# Tuning a minibinder against a WG repeat-containing protein

The target is a WG repeat-containing protein from Alcaligenaceae, and the sequence shown may be just one of its domains. Its binding site spans loops, strands and helices, and mixes nonpolar with charged side chains.

Target sequence: MVTILALLASLVTPAADLPCTYLSKSQQELHQVQACASLENGQPVLNSAVFADLLFDEKEGGLAQIHVNKAWHWVRPDGHMQAVLTFDNGADPFSDGLTRGPGTQGVAYFDRNLQRVLDLPYAWGMPFQDGHALVCVDCVESVSAGEHHERVGDTWGVIDRAGKAVVAPELSLQDALSRRDLLP

The starting binder, a helical protein of 67 residues: DLIEKAVDYILYKYEKGYIDSSNTDFLGYRFFKALAENGIINKKEVKEYMKEFRKELEKRIEELKKR

Co-folded model of the target and the binder:
């Protein structure tokens, strides 16, 4: 039933009204397109012309990236997309094989197949480095004078790749960084 | 000179709002790891470069916040 309906939806493409930005395979440059995708159950679905023009990069594990529905996404060649955090005007990069995105409670980490491997109760987490990541229980974004964005909080800790807190999340950022630097 | 280049690169992105302060350490790590992968520095030196980078970057960010 669902499979048949999905096949029929691909044959009759609704008008795409979401704009996007992506690196065009055909033009080798950034494209800003006004009609890229429609929402299906809150998830963007790319029109076929846009999908066919994505640049799937071997250096990115065969993934492409696209900004659509107000978020950067990693895109698999089979069409699966995962919304991720914004980093340097692009999709959050992979570090130790993991990228960051929204979870059910806070930050989540996804592997190169875009499978959610950690779904954590922390408001914020840094990229993994050498098997560890800093996390913060109740950090908020603060925009200081002069447009400087910061993650502000007093509850930083360190997790391993299993999501286990190897340094309890009760430290300042500077102290948590110091403790991480001491881990093997 | 490598420390200064890394700090200048990352401070520019921070000033432009492209990254927040919690992500600057990761960019520094990528910068020196790429240098090591291209044989410009020894892989064993990355942690020491990061230590100097963090010190200098923190100083420069604090100077920006005083403006």
């Amino acid at each position: 039933m669902v499979t048949i309906l999905a096949l029929l939806a691909s044959l009759v493409t609704p008008a795409a009204d979401l704009p996007c930005t992506y690196l065009s395979k055909s033009q080798q440059e950034l494209h800003q397109v006004q009609a890229c995708a429609s929402l299906e159950n809150g998830q963007p679905v790319l029109n076929s012309a846009v999908f066919a023009d994505l640049l799937f990069d071997e250096k990115e594990g065969g993934l492409a990236q696209i900004h659509v529905n107000k978020a950067w996404h990693w895109v698999r060649p089979d069409g699966h997309m995962q919304a991720v955090l914004t980093f340097d005007n692009g999709a959050d990069p992979f570090s130790d094989g993991l990228t960051r995105g929204p979870g059910t409670q806070g930050v989540a980490y996804f592997d190169r197949n875009l499978q959610r491997v950690l779904d954590l109760p922390y408001a914020w987490g840094m990229p993994f480095q050498d098997g560890h990541a800093l996390v913060c229980v109740d950090c908020v974004e603060s925009v200081s004078a002069g447009e400087h964005h910061e993650r502000v909080g007093d509850t930083w800790g360190v997790i391993d790749r299993a999501g286990k807190a190897v340094v309890a999340p009760e430290l300042s950022l500077q102290d948590a960084l110091s403790r991480r630097d001491l881990l093997p | 000179d490598l420390i200064e280049k890394a700090v200048d690169y990352i401070l520019y992105k921070y000033e432009k709002g492209y990254i927040d302060s919690s992500n600057t350490d990761f960019l520094g790590y990528r910068f020196f790891k790429a240098l090591a992968e291209n044989g410009i520095i020894n892989k064993k030196e990355v942690k020491e470069y990061m230590k100097e980078f963090r010190k200098e970057l923190e100083k420069r960010i604090e100077e920006l916040k005083k403006r």

All structures and binding effects here are computed, not measured, and may be mistaken. Each variant is built from and compared with the working design, the best one so far.

## Tyrosine 14 to phenylalanine

In the binder's first helix, Tyr14 rests against the target's His148 and hydrogen bonds to its Glu150. Changing it to phenylalanine has a negative predicted effect, and the variant cannot be placed reliably on the target. Only the hydroxyl is removed, so its hydrogen bond probably matters.

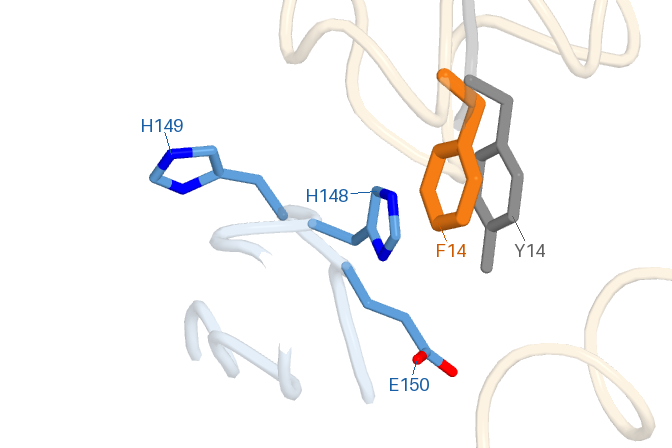
Tyrosine 14 to phenylalanine, with the old side chain gray, the new one orange, and target residues His148, His149 and Glu150 blue. Dashes in these pictures mark polar contacts in a single prediction; the description keeps to bonds found in a majority of the models.

## Glutamate 15 to glutamine

Next door, the binder's Glu15 only grazes the target's His148. With glutamine in its place, the predicted effect is neutral. The new side chain is just as peripheral, which may be why removing the charge matters so little. Glu15 stays.

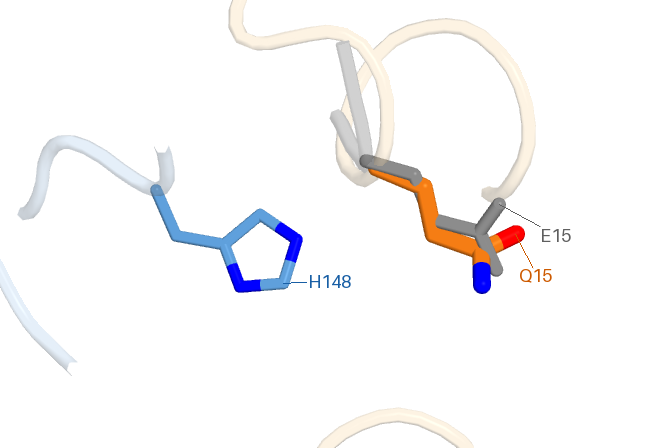
Glutamate 15 to glutamine, beside the target's His148.

## Asparagine 23 to aspartate

Asn23, in the binder's second helix, touches the target's Phe87 and hydrogen bonds to its Arg100. Aspartate has a similar shape but carries a negative charge. The predicted effect is positive, and Asp23 joins the working design.

It still touches Phe87, though the hydrogen bond is gone. Longer-range attraction to Arg100 might help, but the direct contacts do not explain the gain.

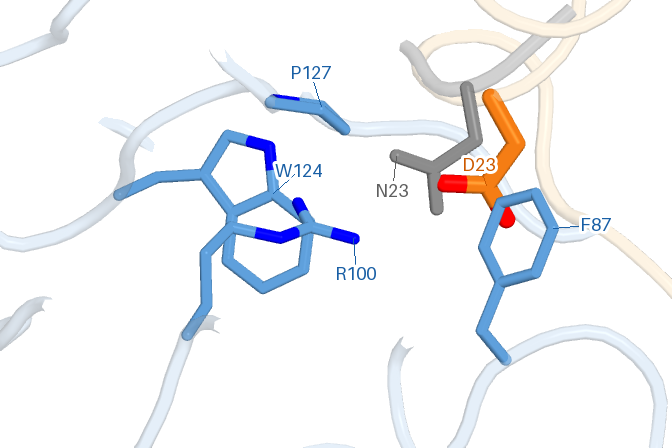
Asparagine 23 to aspartate, among the target's Phe87, Arg100, Trp124 and Pro127.

## Tyrosine 18 to asparagine

In the loop after the binder's first helix, Tyr18 lies against the target's Asn89 and shares a backbone hydrogen bond with its Asp88. Asparagine leaves predicted binding essentially unchanged and is not adopted. It replaces those contacts with a hydrogen bond to Asn89, apparently an even trade.

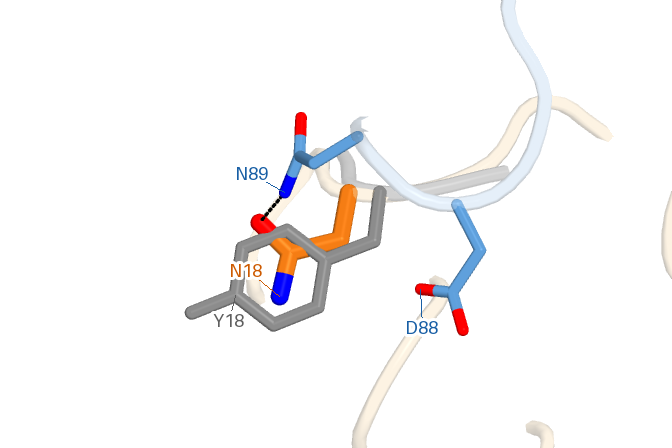
Tyrosine 18 to asparagine, next to the target's Asp88 and Asn89.

## Phenylalanine 26 to lysine

From the binder's second helix, Phe26 nestles among the target's Phe87, Pro93, Ser95 and Pro127. When lysine takes over, the predicted effect is strongly negative, and no dependable binding arrangement emerges. This largely nonpolar patch probably suits a flat ring far better than a flexible chain whose charged tip prefers water.

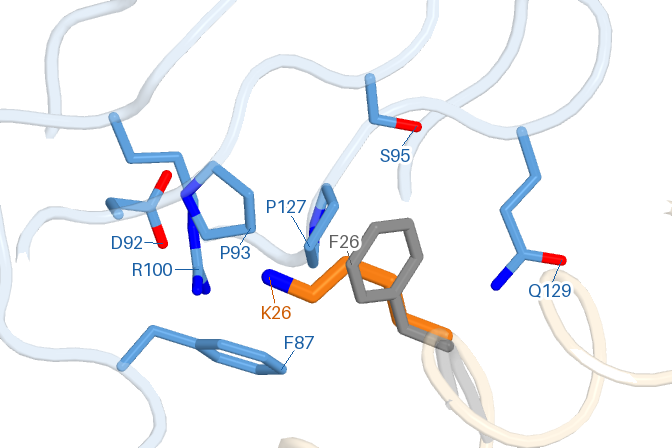
Phenylalanine 26 to lysine, overlaid on the earlier design's pose near the target's Phe87, Pro93, Ser95 and Pro127.

## Lysine 13 to leucine and aspartate 20 to threonine

Lys13, in the binder's first helix, forms a salt bridge with the target's Asp88. The binder's loop residue Asp20 forms another with the target's Arg151 and touches its His149. Replacing them with leucine and threonine, respectively, has a strongly negative predicted effect.

The binder's position becomes uncertain. Removing both charge pairs is a plausible cause, but this variant cannot separate the mutations.

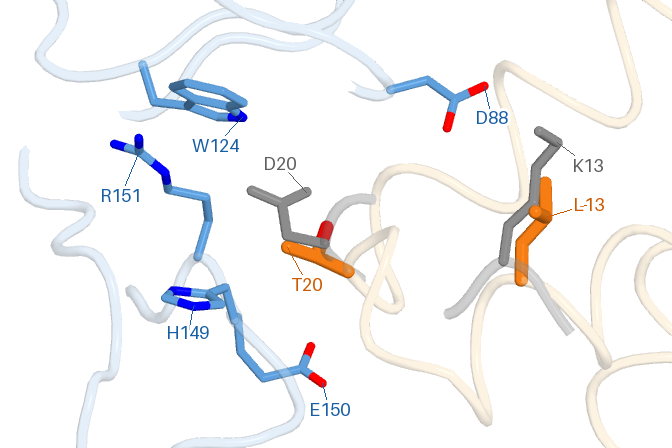
Lysine 13 to leucine and aspartate 20 to threonine, with the target's Asp88, His149, Glu150 and Arg151.

## Phenylalanine 26 to valine and tyrosine 29 to tryptophan

Valine replaces the binder's Phe26 on the patch around the target's Phe87. A helical turn away, tryptophan replaces Tyr29, which contacts the target's Gln129 and hydrogen bonds to its Asp130. The predicted effect is strongly negative, with no clear placement for the binder.

Valine may be too short to cover the patch, and tryptophan adds bulk while lacking tyrosine's hydroxyl. Either or both could be responsible.

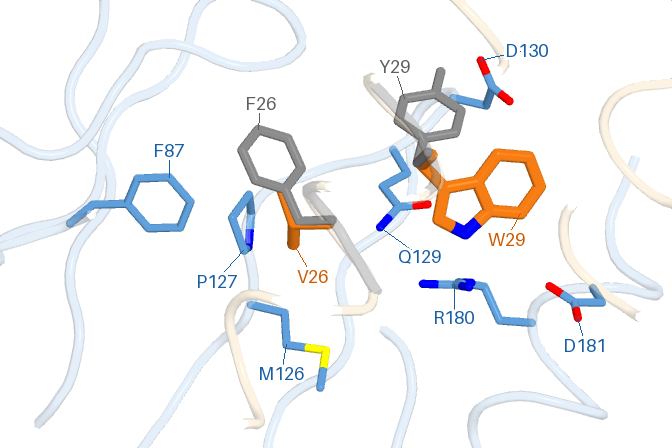
Phenylalanine 26 to valine and tyrosine 29 to tryptophan, overlaid on the earlier design's pose near the target's Phe87, Pro127, Gln129 and Asp130.

## Isoleucine 19 to threonine

The binder's loop residue Ile19 leans on the target's Asp88. Threonine, smaller and more polar, gives a positive predicted effect and is carried forward.

Thr19 makes no lasting contact with the target, so no new interaction accounts for the result. A polar residue may simply suit this loop better, close as it is to a carboxylate.

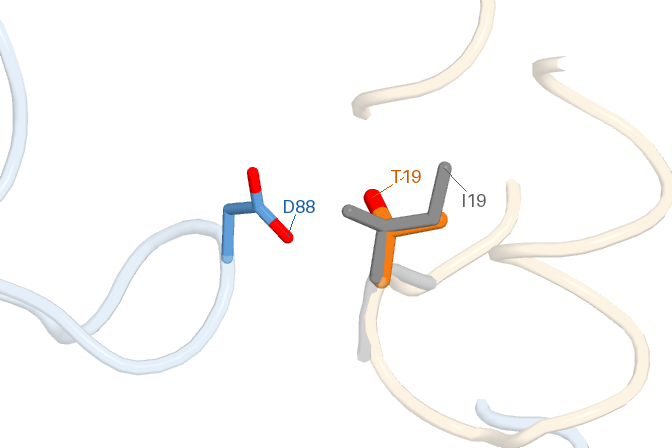
Isoleucine 19 to threonine, near the target's Asp88.

## Phenylalanine 26 to tyrosine

This mutation adds a hydroxyl to the binder's Phe26, the ring lying on the target's Phe87, Pro93, Ser95 and Pro127. Its predicted effect is negative.

Tyr26 keeps most of those partners but exchanges Pro93 for the target's Gln129. The ring may shift to accommodate the hydroxyl, suggesting that the patch needs a particular fit as well as aromatic character.

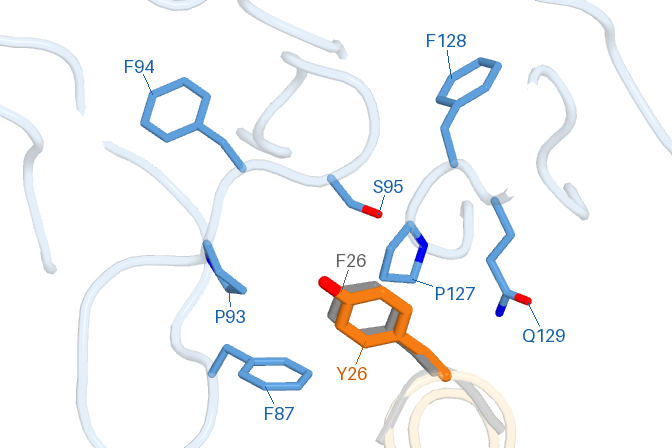
Phenylalanine 26 to tyrosine, among the target's Phe87, Pro93, Ser95, Pro127 and Gln129.

## Lysine 65 to glutamate

Near the end of the binder's third helix, Lys65 forms a salt bridge with the target's Glu150. Reversing its charge with glutamate has a negative predicted effect. Glu65 finds no stable partner on the target, and the likely cost is an attraction replaced by repulsion.

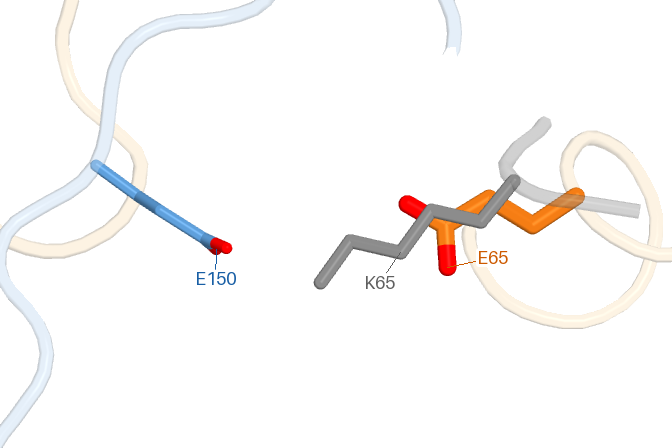
Lysine 65 to glutamate, with the target's Glu150.

## Tyrosine 14 to asparagine

In the working design, Tyr14 rests on the target's His148 and hydrogen bonds to both it and Glu150. For asparagine at this position, the predicted effect is negative.

Asn14 hydrogen bonds to the target's His148 and His149 backbone but misses Glu150. Farther off, the binder's Lys47 loses a hydrogen bond to the target's Leu183 backbone. A short amide seems unable to replace tyrosine's reach and surface.

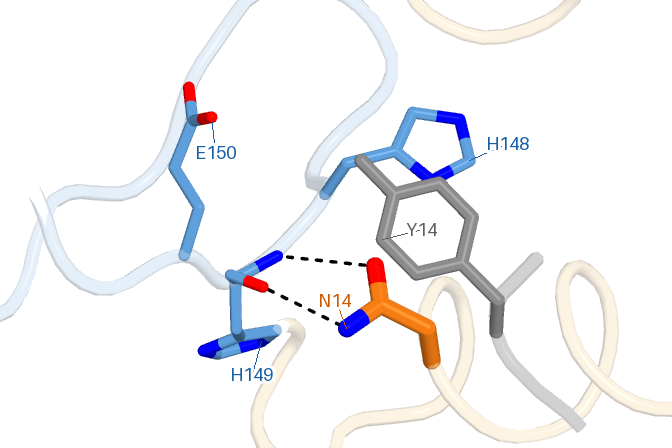
Tyrosine 14 to asparagine, beside the target's His148, His149 and Glu150.

## Tyrosine 14 to phenylalanine and aspartate 25 to glutamate

The binder's Tyr14, hydrogen bonded to the target's His148 and Glu150, becomes phenylalanine. In the second helix, glutamate replaces Asp25, which touches the target's Met126 and Leu177, hydrogen bonds to its Gln129 and pairs with its Arg180. Together they have a negative predicted effect.

Phe14 touches His148 without hydrogen bonding, while Glu25 retains only Leu177 and Arg180. Phenylalanine was unfavorable alone, so glutamate's share is unclear.

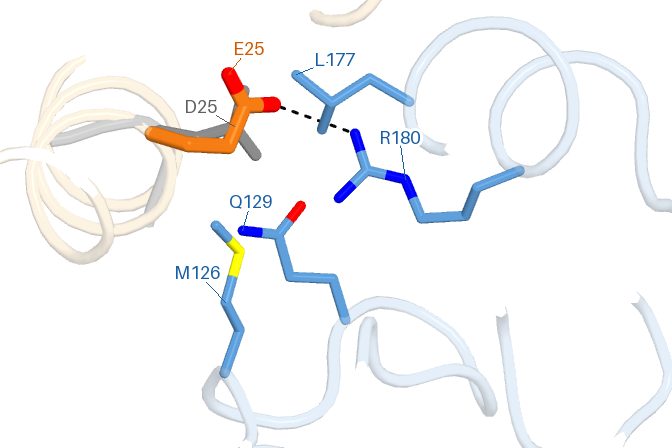
Aspartate 25 to glutamate, among the target's Met126, Gln129, Leu177 and Arg180.

## Serine 22 to phenylalanine

Early in the binder's second helix, Ser22 hydrogen bonds to the target's Trp124 and touches its Arg151. With the much larger phenylalanine, the predicted effect is positive, and this variant becomes the working design.

The ring reaches the target's Trp124, Met126, Leu134, Arg151, Trp156 and Leu173, a mostly hydrophobic pocket too large for serine to fill. Burying this surface probably outweighs the lost polar contacts, including the salt bridge from the binder's Asp20 to the target's Arg151.

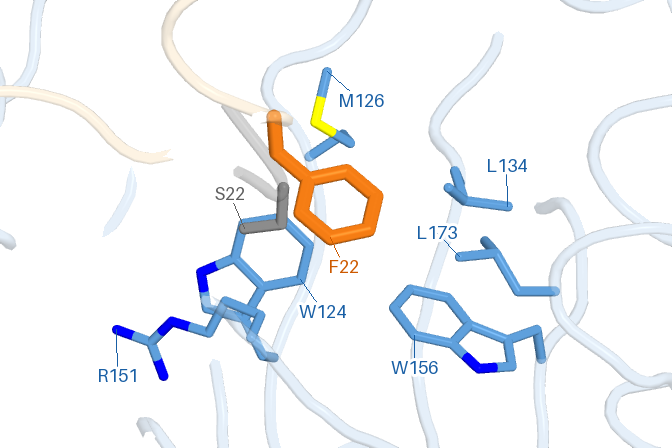
Serine 22 to phenylalanine, with the target's Trp124, Met126, Leu134, Arg151, Trp156 and Leu173.

## Asparagine 38 to lysine

Farther along the binder's second helix, Asn38 has no regular contact with the target. A lysine here has a negative predicted effect.

Lys38 does not engage the target either. Contacts come and go elsewhere, with the binder's Lys33 losing a salt bridge to the target's Asp130, but no direct explanation is apparent.

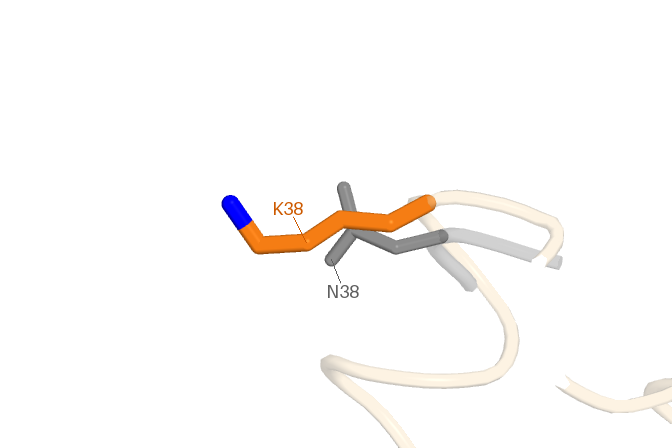
Asparagine 38 to lysine, with no target residue near enough to draw.

## Lysine 33 to valine

Lys33, in the binder's second helix, pairs with the target's Asp130. The predicted effect of substituting valine is negative.

Val33 falls out of contact, and the binder's Tyr29 moves its hydrogen bond from Asp130 to the target's Asp96. The binder's Lys47 picks up a salt bridge to Asp130, apparently without making up the loss. Valine's low preference for helices may also contribute.

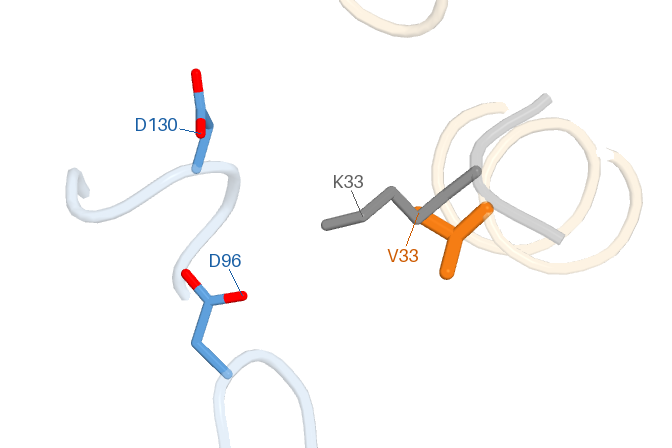
Lysine 33 to valine, near the target's Asp96 and Asp130.

## Aspartate 20 to threonine and glycine 28 to alanine

The binder's Asp20 now touches only the target's Glu150, and Gly28, in the binder's second helix, has no stable target partner. Changing them to threonine and alanine gives a positive predicted effect, and both are kept.

Thr20 lies against the target's His149 and Glu150, while Ala28 stays off the interface. Threonine may relieve repulsion from Glu150, and alanine may steady the helix, but neither is tested alone. Threonine's earlier poor showing could reflect the accompanying loss of Lys13, or the salt bridge Asp20 still made then.

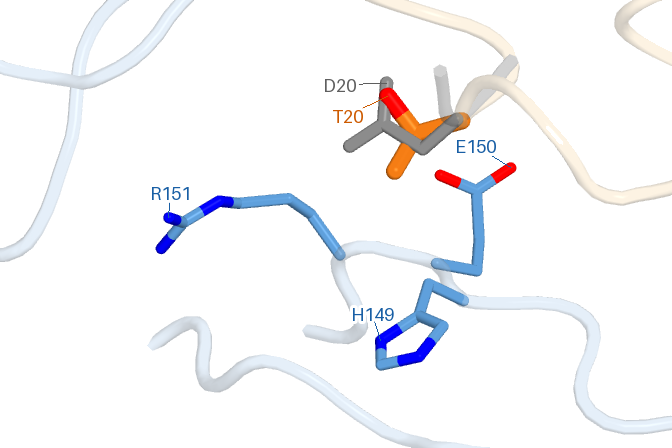
Aspartate 20 to threonine, beside the target's His149, Glu150 and Arg151.

## Serine 21 to histidine and lysine 47 to asparagine

Ser21 begins the binder's second helix and hydrogen bonds to the target's Glu150. Lys47, in the third, touches the target's Asp130 and hydrogen bonds to its Pro184 backbone. With histidine and asparagine in their respective places, the predicted effect is strongly negative.

His21 preserves the hydrogen bonds to Glu150, whereas Asn47 loses Pro184 and merely brushes Asp130. Lost reach at 47 or crowding at 21 could be involved, though the contacts hardly explain so large a drop.

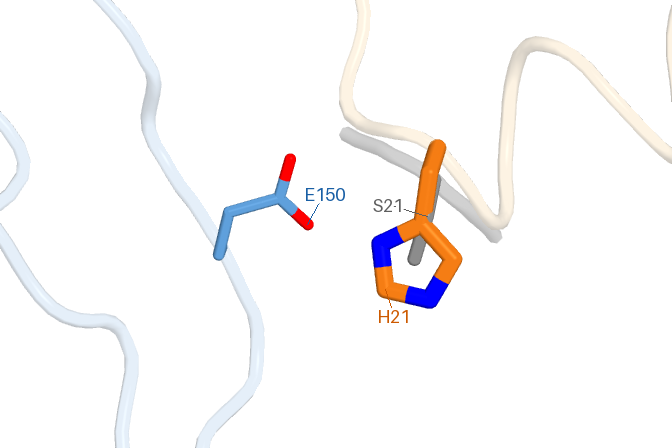
Serine 21 to histidine, next to the target's Glu150.

## Tyrosine 14 to asparagine and phenylalanine 22 to lysine

Asparagine replaces the binder's Tyr14, which lies against the target's His148, and lysine replaces Phe22 in the pocket around the target's Trp124. A strongly negative predicted effect follows.

Asn14 disengages. Lys22 forms a salt bridge with the target's Glu150 and still touches its Trp156 and Leu173, but gives up Trp124, Met126 and Leu134. Lost hydrophobic packing is a likely cost, although asparagine at 14 was also unfavorable alone.

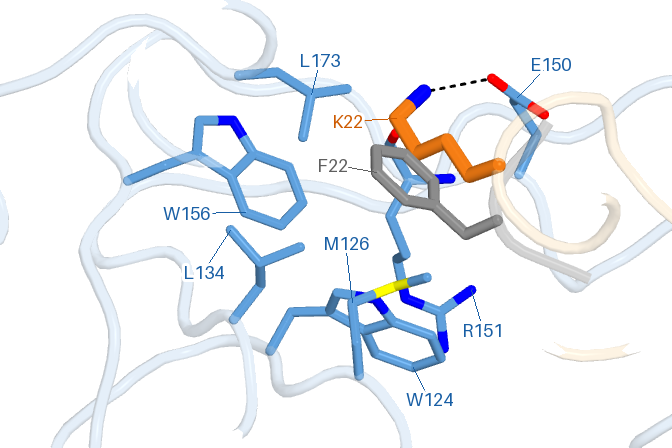
Phenylalanine 22 to lysine, among the target's Trp124, Met126, Leu134, Glu150, Trp156 and Leu173.

## The final design

The best design combines asparagine 23 to aspartate, isoleucine 19 to threonine, serine 22 to phenylalanine, aspartate 20 to threonine and glycine 28 to alanine. Relative to the start, the predicted effect is strongly positive, and the interface is modelled with confidence.

Final sequence: DLIEKAVDYILYKYEKGYTTSFDTDFLAYRFFKALAENGIINKKEVKEYMKEFRKELEKRIEELKKR

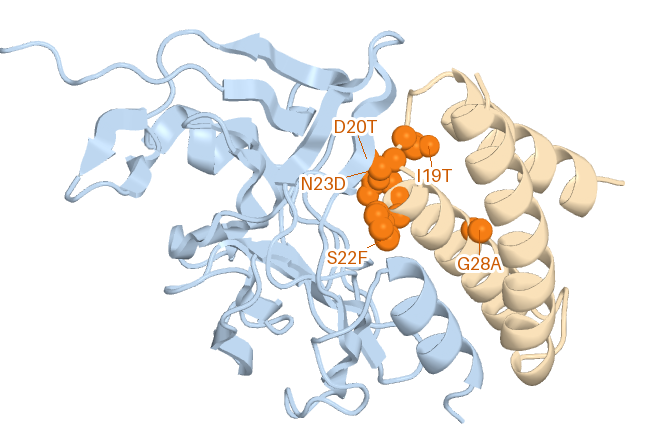
The whole final complex, with the target pale blue, the binder pale orange, and side chains that differ from the start as orange spheres.

## What this target wants from a binder

The predictions favor an interface centered on the binder's second helix. Phenylalanine at 22 fills the pocket around the target's Trp124 and Trp156, and phenylalanine at 26 covers its Phe87, Pro93 and Pro127. Between these anchors, aspartate is preferred to asparagine at 23.

Around that core, they favor keeping the binder's Tyr14 against the target's His148, and Lys33 and Lys65, whose positive charges suit the target's Asp130 and Glu150. The binder's Lys13, Ser21, Asp25, Tyr29 and Lys47 also supply polar contacts, though each is changed only alongside another mutation. Threonine is favored at loop position 19, as is the combination of Thr20 and Ala28.

The predictions argue against lysine at the anchor positions, even an added hydroxyl at 26, phenylalanine or asparagine at 14, and a negative charge at 65. They also disfavor lysine at 38, so a position that does not touch the target cannot be assumed free to change.